# Mutating an antibody Fv against the heme carrier HutX

The target was HutX from Chrysiogenaceae, a cytosolic carrier protein involved in heme utilization. The binding site covered a stretch of strands and loops, together with neighboring helical residues.

Target sequence: MTSVPETLQDEIRAIVEKNPSIMLSQLAREHGLEEGQIMPLLSPDMAVAVPADHFMDLWKEISQWKRITFIVVNEGMVVEVKGTLPQGSSGHGMFNLHEADNPLGGHIFIGKLGSIWLLSKPHFGVESHSVHFFTRENKPMFAVYVGRDPETRQLLEEVKNHFLTLKAKYGDHS

Starting Fv: VH: QVQLQESGPGLVKPSETLSLTCTVSGYSITDGDFLNWIRQPFGKGLEWMGYIWFKGKTGFNPSLKNRVTISRDTSKNQFSLKLSSVTAADTAVYYCAREGDKIYDEYWGQGTTVTVSS VL: DIQMTQSPSSLSASVGDRVTITCRASQDIAYALNWYQQKPGKAPKLLIYYADRLQSGVPSRFSGSGSGTDYTFTISSLQPEDIATYFCQQEGPFTSTFGGGTKLEIK

The predicted pose of the binder on its target:
């Protein structure tokens, strides 16, 4: 049994059904929840869990995607980095981003990682697919969105198809 | 099979510089590897000394920071430690260790004893 | 500079006993804690990383737990081959600190 009361679970499911584009951060805030607590409440078609100990294998796969948007949100900003997800390596309590010629660098404290979710949900009314990373306390760390063609603004079909393959792989265990 | 082996003088005089080399076999050192030195005084606990990592970035134990130099030579598949101005307190078993790519990819050398004595 | 306080410094137990060892950090280390086993004359061997994740090939009787500043290592049923000294290690962004160690003996 989750820590979210069943009546609240039902309420959240109804809200998302009526407005699939609702910002999950807003929904969480309005109901006194952490965003990661909402993920298990979403339909299996929308959200699929990836075990946290699969982080390294998942990162290896999605770092091959031609184009992504890396997004970090905090109280004061949204940071977006468009391009490829750099490869990295673990060491000294971190996962370290160090791919040459990739402008995205830094360190991920993967010891804090509690859950990973593959999300297919409209974003501002537009089809979107993303990988979301949450702390052990269900707070958002960052997300990786399937990229778009810069000219047509359409999701890159090859990347979308790989994302959907990952969703099928991890969703097959109900 | 990956192996790490420490080498260098086993006896160093006080005030001199301790110098050790770690040779890696069965694996080619990359920039992404954290290449560490750790020491253990006889009958005591482990003390992390420092590392060298991506693009030559280093990190050192604050208690040793002014005395420790770590370098690597990827063409020889080696990395090295220098500890300056040694005293008897620096007598220990010295280990080299490598971590990288995956968390469970951590390898240690067998250790080499260095004695600081006049 | 982060200090790691490991206790007890030594411990004697019987085969089959549950053994616990603790490490306390001087500040929140956010699960960045490893546990090592060191047998006499050998280099340390990594058992547990990120507080509670078991290294490949390590028997399931070994486990870790904790958060914040307080971390625990457990052997659920002590075996004769578990005679060793055990160390915790904190790994911060660019530094590392080991606990003082726990010498484990079998009665």
């Amino acid at each position: 049994m989750t820590s979210v009361p069943e009546t609240l679970q039902d309420e959240i499911r109804a809200i998302v059904e009526k407005n699939p584009s609702i910002m999950l951060s807003q929904l969480a805030r309005e109901h006194g929840l952490e965003e990661g607590q909402i993920m298990p409440l979403l339909s299996p078609d929308m959200a699929v869990a990836v075990p946290a100990d699969h982080f390294m294998d998942l990162w290896k796969e999605i770092s091959q995607w031609k184009r992504i948007t890396f997004i970090v949100v905090n109280e004061g900003m949204v940071v977006e980095v468009k391009g490829t997800l750099p490869q990295g390596s673990s060491g000294h309590g971190m996962f370290n981003l160090h791919e040459a010629d990739n402008p995205l660098g830094g360190h991920i404290f993967i010891g804090k990682l509690g859950s990973i979710w593959l999300l297919s949900k409209p974003h501002f009314g537009v089809e979107s697919h993303s990988v979301h990373f949450f702390t052990r306390e269900n707070k958002p760390m960052f997300a990786v969105y399937v990229g778009r063609d810069p000219e047509t603004r359409q999701l890159l079909e090859e990347v979308k198809n790989h994302f959907l393959t990952l969703k099928a792989k991890y969703g097959d265990h109900s | 099979q990956v192996q790490l082996q420490e080498s260098g003088p086993g006896l160093v005089k006080p005030s001199e510089t301790l110098s050790l080399t770690c040779t890696v076999s069965g694996y080619s050192i990359t920039d992404g590897d954290f290449l560490n030195w750790i020491r253990q005084p006889f009958g005591k606990g482990l003390e992390w000394m420092g590392y060298i990592w991506f693009k030559g970035k280093t990190g050192f134990n604050p208690s040793l920071k002014n005395r420790v130099t770590i370098s690597r030579d990827t063409s020889k598949n080696q990395f090295s430690l220098k500890l300056s101005s040694v005293t008897a307190a620096d007598t220990a078993v010295y280990y080299c260790a490598r971590e990288g790519d995956k968390i469970y990819d951590e390898y240690w050398g067998q250790g080499t004893t260095v004695t600081v004595s006049s | 500079d982060i200090q790691m306080t490991q206790s007890p410094s030594s411990l004697s137990a019987s085969v089959g006993d549950r053994v616990t060892i603790t490490c306390r950090a001087s500040q929140d280390i956010a699960y960045a804690l490893n546990w090592y086993q060191q047998k006499p004359g050998k280099a340390p061997k990594l058992l547990i990383y990120y507080a509670d994740r078991l290294q490949s090939g390590v028997p399931s009787r070994f486990s870790g737990s904790g958060s914040g500043t307080d971390y625990t290592f457990t052997i659920s049923s002590l075996q004769p081959e578990d005679i060793a000294t055990y160390f915790c290690q904190q790994e911060g962004p660019f530094t590392s600190t080991f606990g003082g160690g726990t010498k484990l003996e079998i009665k």

Residues are numbered sequentially along each chain, not by an antibody convention. Antibody residues carry the label VH or VL, and all others belong to the target. Every structure and binding change described here was computed, and none was measured. Each trial was compared with the parent sequence, the best design up to that point.

## Trial 1: VH F34Y + VH D101G + VL E91Q

VH F34, in CDR-H1, rested against target G91, H92 and N96. VH D101, in CDR-H3, only grazed M56, S89 and S90, while VL E91, in CDR-L3, lay against H92.

The variant ranked better and became the parent sequence. VH Y34 hydrogen-bonded to N96, VL Q91 stayed against H92, and VH G101 formed a backbone-to-backbone hydrogen bond with S90, although VH I103 lost its bond to that residue. Glycine may have let the loop approach the strand more closely, but the mutations were not tested separately.

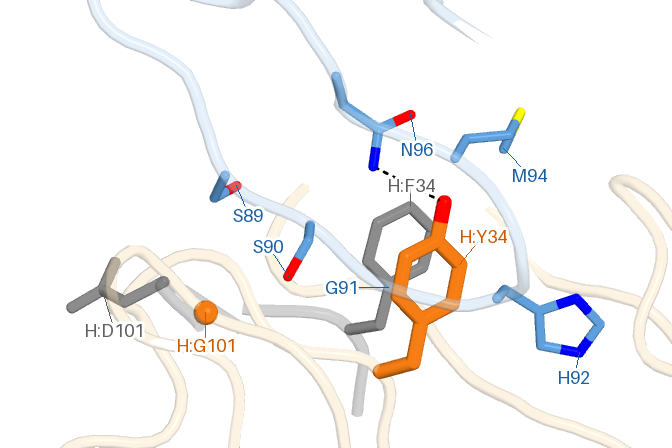
VH F34Y + VH D101G near target S90, G91, H92 and N96, with old side chains gray, new ones orange and target residues blue. These views use one predicted model apiece and draw its polar contacts as dashes; a bond that most other predictions lack is treated as absent in the text.

## Trial 2: VH G101Q + VH K102T + VL P93W

VH G101 was bonded to S90, and VH K102 brushed M56 and Q87 through S89. VL P93, in CDR-L3, sat against M94 and F109.

Predicted affinity was far lower, and the parent was kept. The model could not place this Fv reliably, leaving no contacts to interpret. Replacing both glycine and proline might have reshaped the two loops.

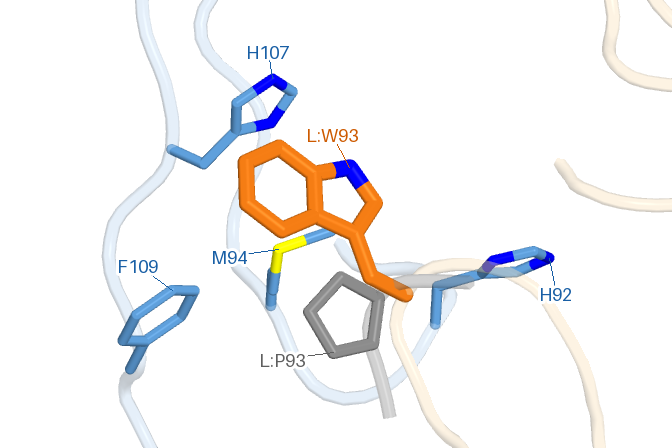
VL P93W with target H92, M94, H107 and F109.

## Trial 3: VH G101N + VL G92N + VL P93I

VH G101 held S90, the backbone of VL G92 hydrogen-bonded to target H92, and VL P93 touched M94 and F109.

This combination scored below the parent and was dropped. VH N101 and VL N92 lacked the glycines' bonds, and VL I93 retained only F109. VH E99 also let go of G91 and H92. These losses probably outweighed new packing by VH I103 on M56 and I110.

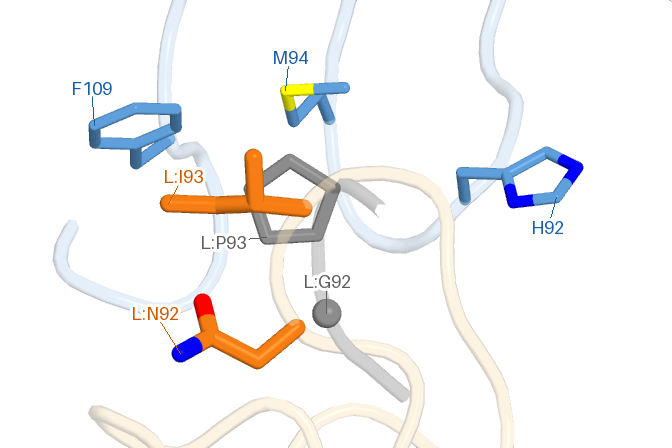
VL P93I + VL G92N beside target H92, M94 and F109.

## Trial 4: VH Y34F + VL A30S + VL Y50H

VH Y34 contacted G91 and H92 and bonded to N96. VL A30, in CDR-L1, touched K112. VL Y50, in CDR-L2, covered G93, I110 and G111, with its backbone bonded to R136.

The change was computed to be favorable and was carried forward. VL S30 and VL H50 preserved their predecessors' contacts, while VH F34 gave up the N96 bond, suggesting that it was dispensable. Elsewhere, VH W53 regained H107 and VH K102 bonded to Q87, but VH G32 and VH K55 lost hydrogen bonds. This exchange did not clearly explain the gain.

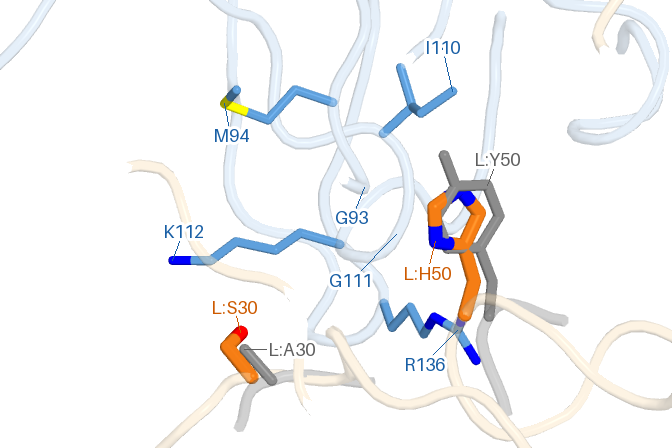
VL Y50H + VL A30S near target G93, I110, G111, K112 and R136.

## Trial 5: VH E99D + VH G101Q + VH K102T

All three positions lay in CDR-H3. VH E99 packed against G91 and bonded to the H92 backbone, VH G101 bonded to S90, and VH K102 to Q87.

The variant ranked far worse and was discarded. VH Q101 kept the backbone bond and VH T102 added one to S90, but the Q87 bond disappeared and VH Y104 left S90. VH D99 only skimmed G91 and H92, plausibly because aspartate is one methylene shorter than glutamate.

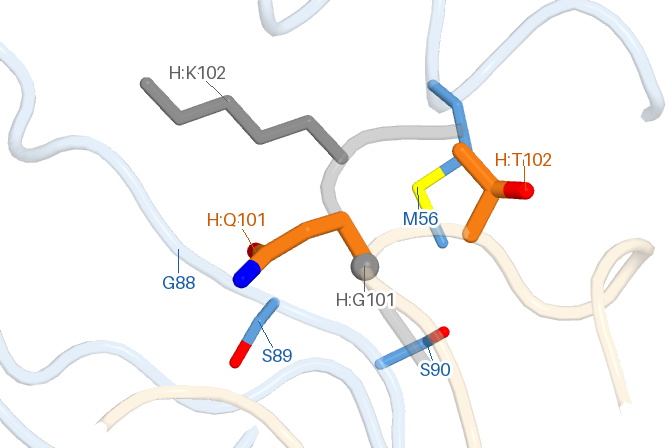
VH K102T + VH G101Q by target M56, G88, S89 and S90, with the old binder overlaid on the new pose.

## Trial 6: VH G101Q + VH E106D + VL P93W

VH G101 was paired with the S90 backbone. VH E106, in CDR-H3, had no lasting target contact, and VL P93 now only brushed H92, M94 and F109.

The result scored far below the parent, which stood. VL W93 reached M94 and H107, while VH D106 stayed uninvolved. VH Q101 lost the S90 bond, and VH K102 and VH Y104 lost their contacts. Although VH G100 picked up a bond to S90, the rearranged CDR-H3 may have fitted less well.

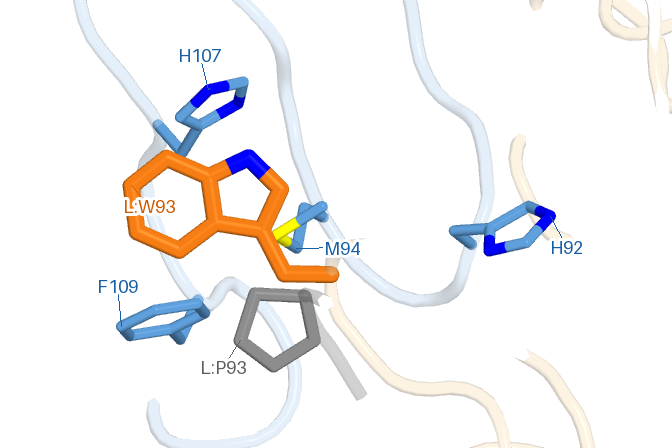
VL P93W among target H92, M94, H107 and F109.

## Trial 7: VH G32S + VH G101N + VH Y104S

VH G32, in CDR-H1, lay at the fringe of S89 and H98. VH G101 bonded to S90, and the VH Y104 ring leaned on that same residue.

The variant was expected to be a much weaker binder and was set aside. VH S32 remained marginal, while VH N101 kept the backbone bond and touched S89. VH S104 had no stable contact, and VH K102 lost Q87. Removing the aromatic ring may have left the loop poorly supported.

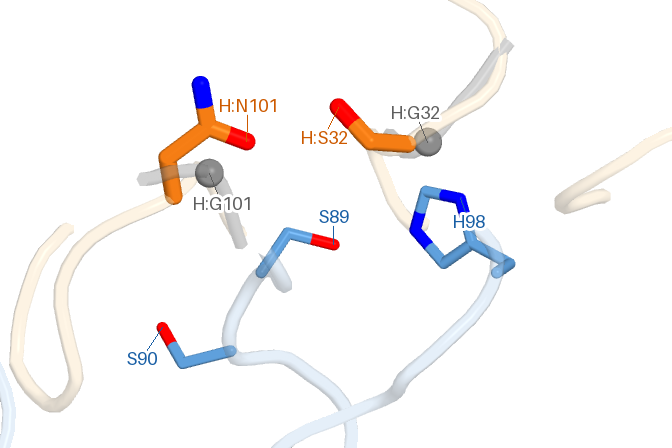
VH G101N + VH G32S near target S89, S90 and H98.

## Trial 8: VH W53S + VL H50Y + VL R53Y

VH W53, in CDR-H2, spanned N96, H98 and H107. VL H50 covered G93, I110 and G111. VL R53, in CDR-L2, bonded to the L113 backbone, close to the similarly charged R136.

The mutations were computed to be strongly unfavorable and were not kept. No dependable binding arrangement emerged. Earlier parents had accommodated VL Y50, so suspicion fell on the other mutations, particularly the loss of tryptophan's broad surface.

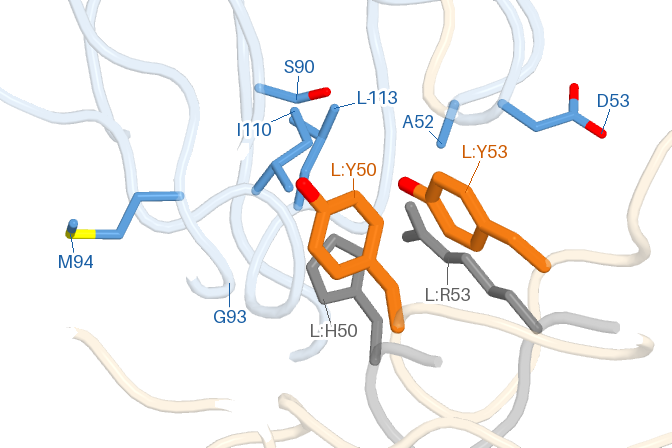
VL H50Y + VL R53Y with target G93, M94, I110 and L113.

## Trial 9: VH G100W + VL D52G + VL F94M

VH G100, in CDR-H3, skirted S90 and G91. VL D52, in CDR-L2, formed a salt bridge with R136, and VL F94, in CDR-L3, grazed H92.

Predicted affinity fell far below that of the parent, which was retained. The Fv's position was too uncertain to assign contacts. Crowding by tryptophan and removal of the salt bridge were both plausible causes.

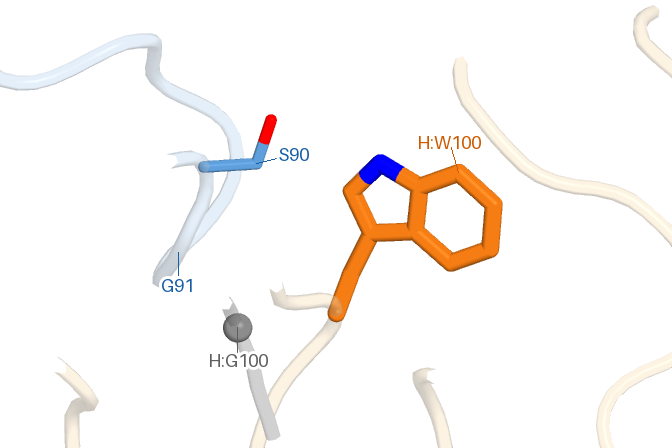
VH G100W by target S90 and G91, with the variant overlaid on the earlier design's pose.

## Trial 10: VH F34I + VH E99W + VH G100T

VH F34 and VH E99 both engaged G91 and H92, the latter through a hydrogen bond to the H92 backbone. VH G100 lightly touched S90 and G91.

This variant ranked far worse and was rejected. The model found no convincing way to dock it. Losing the phenyl ring and the carboxylate while adding bulk probably spoiled the fit around G91 and H92.

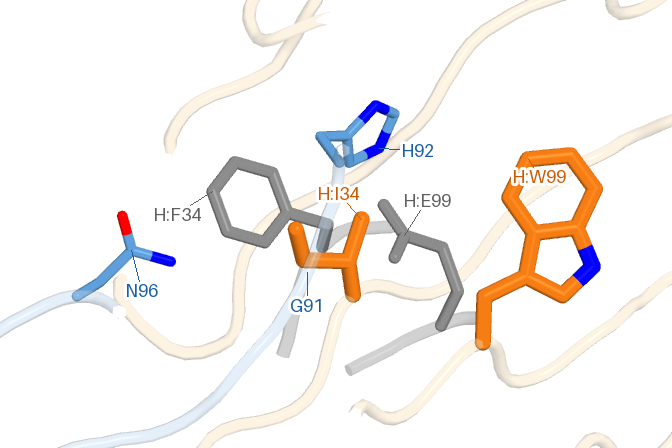
VH F34I + VH E99W near target G91, H92 and N96.

## Trial 11: VH G32D + VL G92L

VH G32 made only glancing contact with S89 and H98, and VL G92 bonded to target H92 through its backbone.

Predicted affinity was higher, and the variant became the parent sequence. VH D32 packed against S89 and hydrogen-bonded to H98, while VL L92 kept the backbone bond. A carboxylate is a good partner for histidine, making aspartate the likelier contributor, though neither mutation was tested alone.

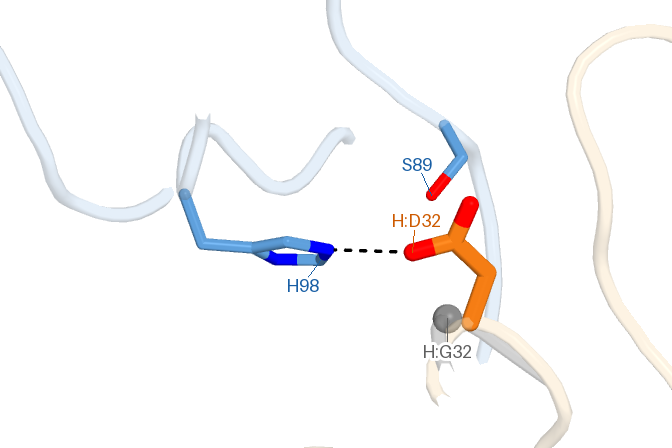
VH G32D beside target S89 and H98.

## Trial 12: VH K102T + VL P93I

VH K102 was hydrogen-bonded to Q87, and VL P93 again rested on M94 and F109.

The pair scored below the parent and was not adopted. VH T102 merely brushed M56, probably being too short to reach Q87. VL I93 kept only F109. VL F94 moved onto M94 and H107, while VL L92 lost its bond to H92.

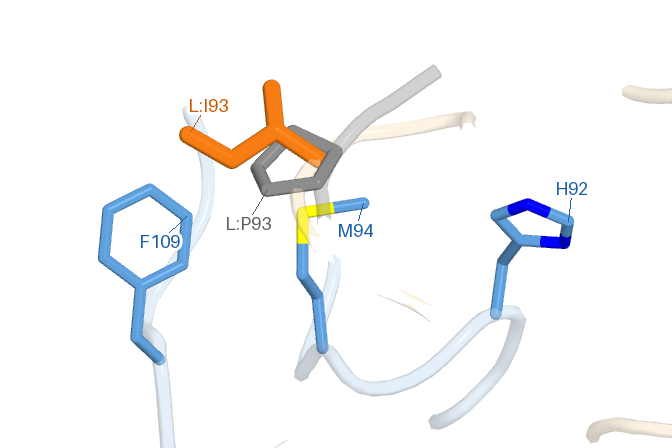
VL P93I with target H92, M94 and F109.

## Trial 13: VH F34T + VL D52Y + VL P93L

VH F34 lay against G91 and H92, VL D52 paired with R136, and VL P93 contacted M94 and F109.

A much weaker binder was expected, so the parent remained. VH T34 bonded to H92 but left G91, and VL L93 kept proline's contacts. VL Y52 packed on G111 and R136 and bonded to the G111 and L113 backbones. These additions apparently could not offset losing the salt bridge, the hydrogen bonds of VH D32 and VH E99, and the VH W53 contact with H107.

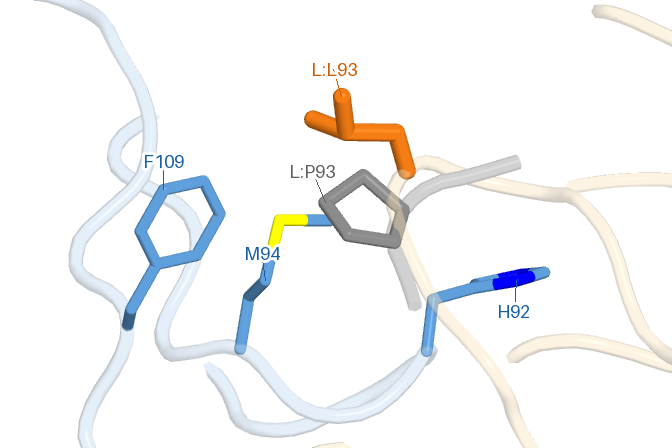
VL P93L against target H92, M94 and F109.

## Trial 14: VL Y31W + VL P93A

VL Y31, in CDR-L1, packed against R136 and hydrogen-bonded to E137. VL P93 touched M94 and F109.

The variant ranked about level with the parent, which was kept. VL W31 traded the hydrogen bond for wider packing across K112, R136 and E137, while VL A93 made little contact. As in trial 12, VL F94 took up M94 and H107 and VL L92 lost its bond, so that rearrangement need not be costly. Gains and losses may have canceled.

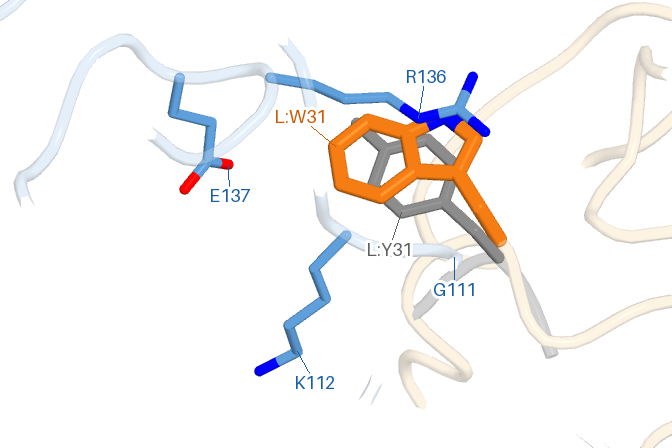
VL Y31W near target K112, R136 and E137.

## Trial 15: VL H50G + VL F94L

VL H50 covered G93, I110 and G111 and bonded to R136 through its backbone. VL F94 just reached H92 and H107.

The change was computed to be unfavorable and was dropped. VL G50 kept the backbone bond but none of the packing, and VL L94 remained peripheral. VL R53 gained a bond to the I110 backbone, while VH W53 left H107. Uncovering the patch that both histidine and tyrosine had filled was the likely cost.

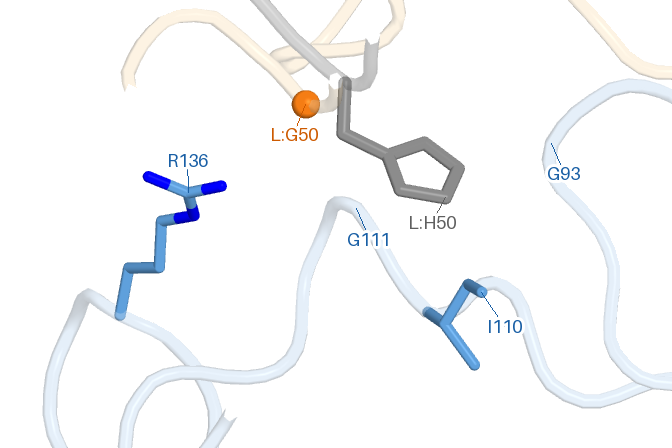
VL H50G with target G93, I110, G111 and R136.

## The final design

The best design came from trial 11 and carried VH G32D + VH D101G + VL A30S + VL Y50H + VL E91Q + VL G92L. It ranked far better than the starting Fv, and its interface was predicted with confidence.

Final Fv: VH: QVQLQESGPGLVKPSETLSLTCTVSGYSITDDDFLNWIRQPFGKGLEWMGYIWFKGKTGFNPSLKNRVTISRDTSKNQFSLKLSSVTAADTAVYYCAREGGKIYDEYWGQGTTVTVSS VL: DIQMTQSPSSLSASVGDRVTITCRASQDISYALNWYQQKPGKAPKLLIYHADRLQSGVPSRFSGSGSGTDYTFTISSLQPEDIATYFCQQQLPFTSTFGGGTKLEIK

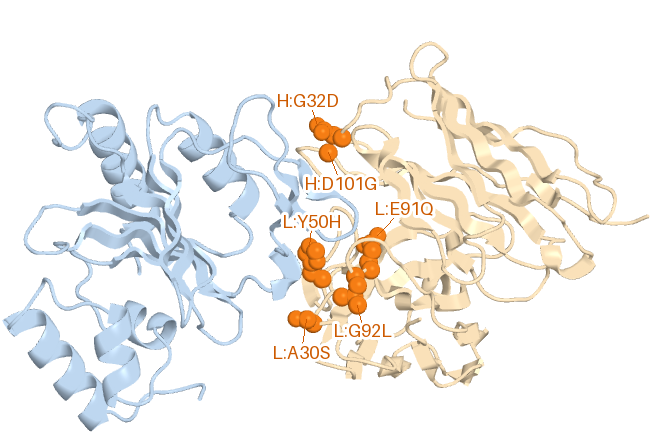
The final complex, with the target pale blue, the Fv pale orange and side chains that differ from the start as orange spheres.

## What HutX wants from a binder

Because mutations were made in groups, preferences at individual positions remain inferences. The predictions favored surrounding target G91 and H92 with an aromatic ring at VH 34, a full-length glutamate at VH 99 and backbone bonds from CDR-L3. Along the adjoining stretch, they favored glycine at VH 101 against S90 and lysine at VH 102 reaching Q87. Around H98, they favored aspartate at VH 32 and tryptophan at VH 53.

On the light-chain side, the preferred designs had a ring at VL 50 over G93, I110 and G111, and aspartate at VL 52 opposite R136. Tyrosine or tryptophan appeared acceptable at VL 31, as did proline or alanine at VL 93.

The predictions disfavored combinations that enlarged VH G100, VH G101 or VL P93, shortened VH E99 or VH K102, removed the rings at VH 34, VH 53, VH 104 or VL 50, or gave up the R136 salt bridge.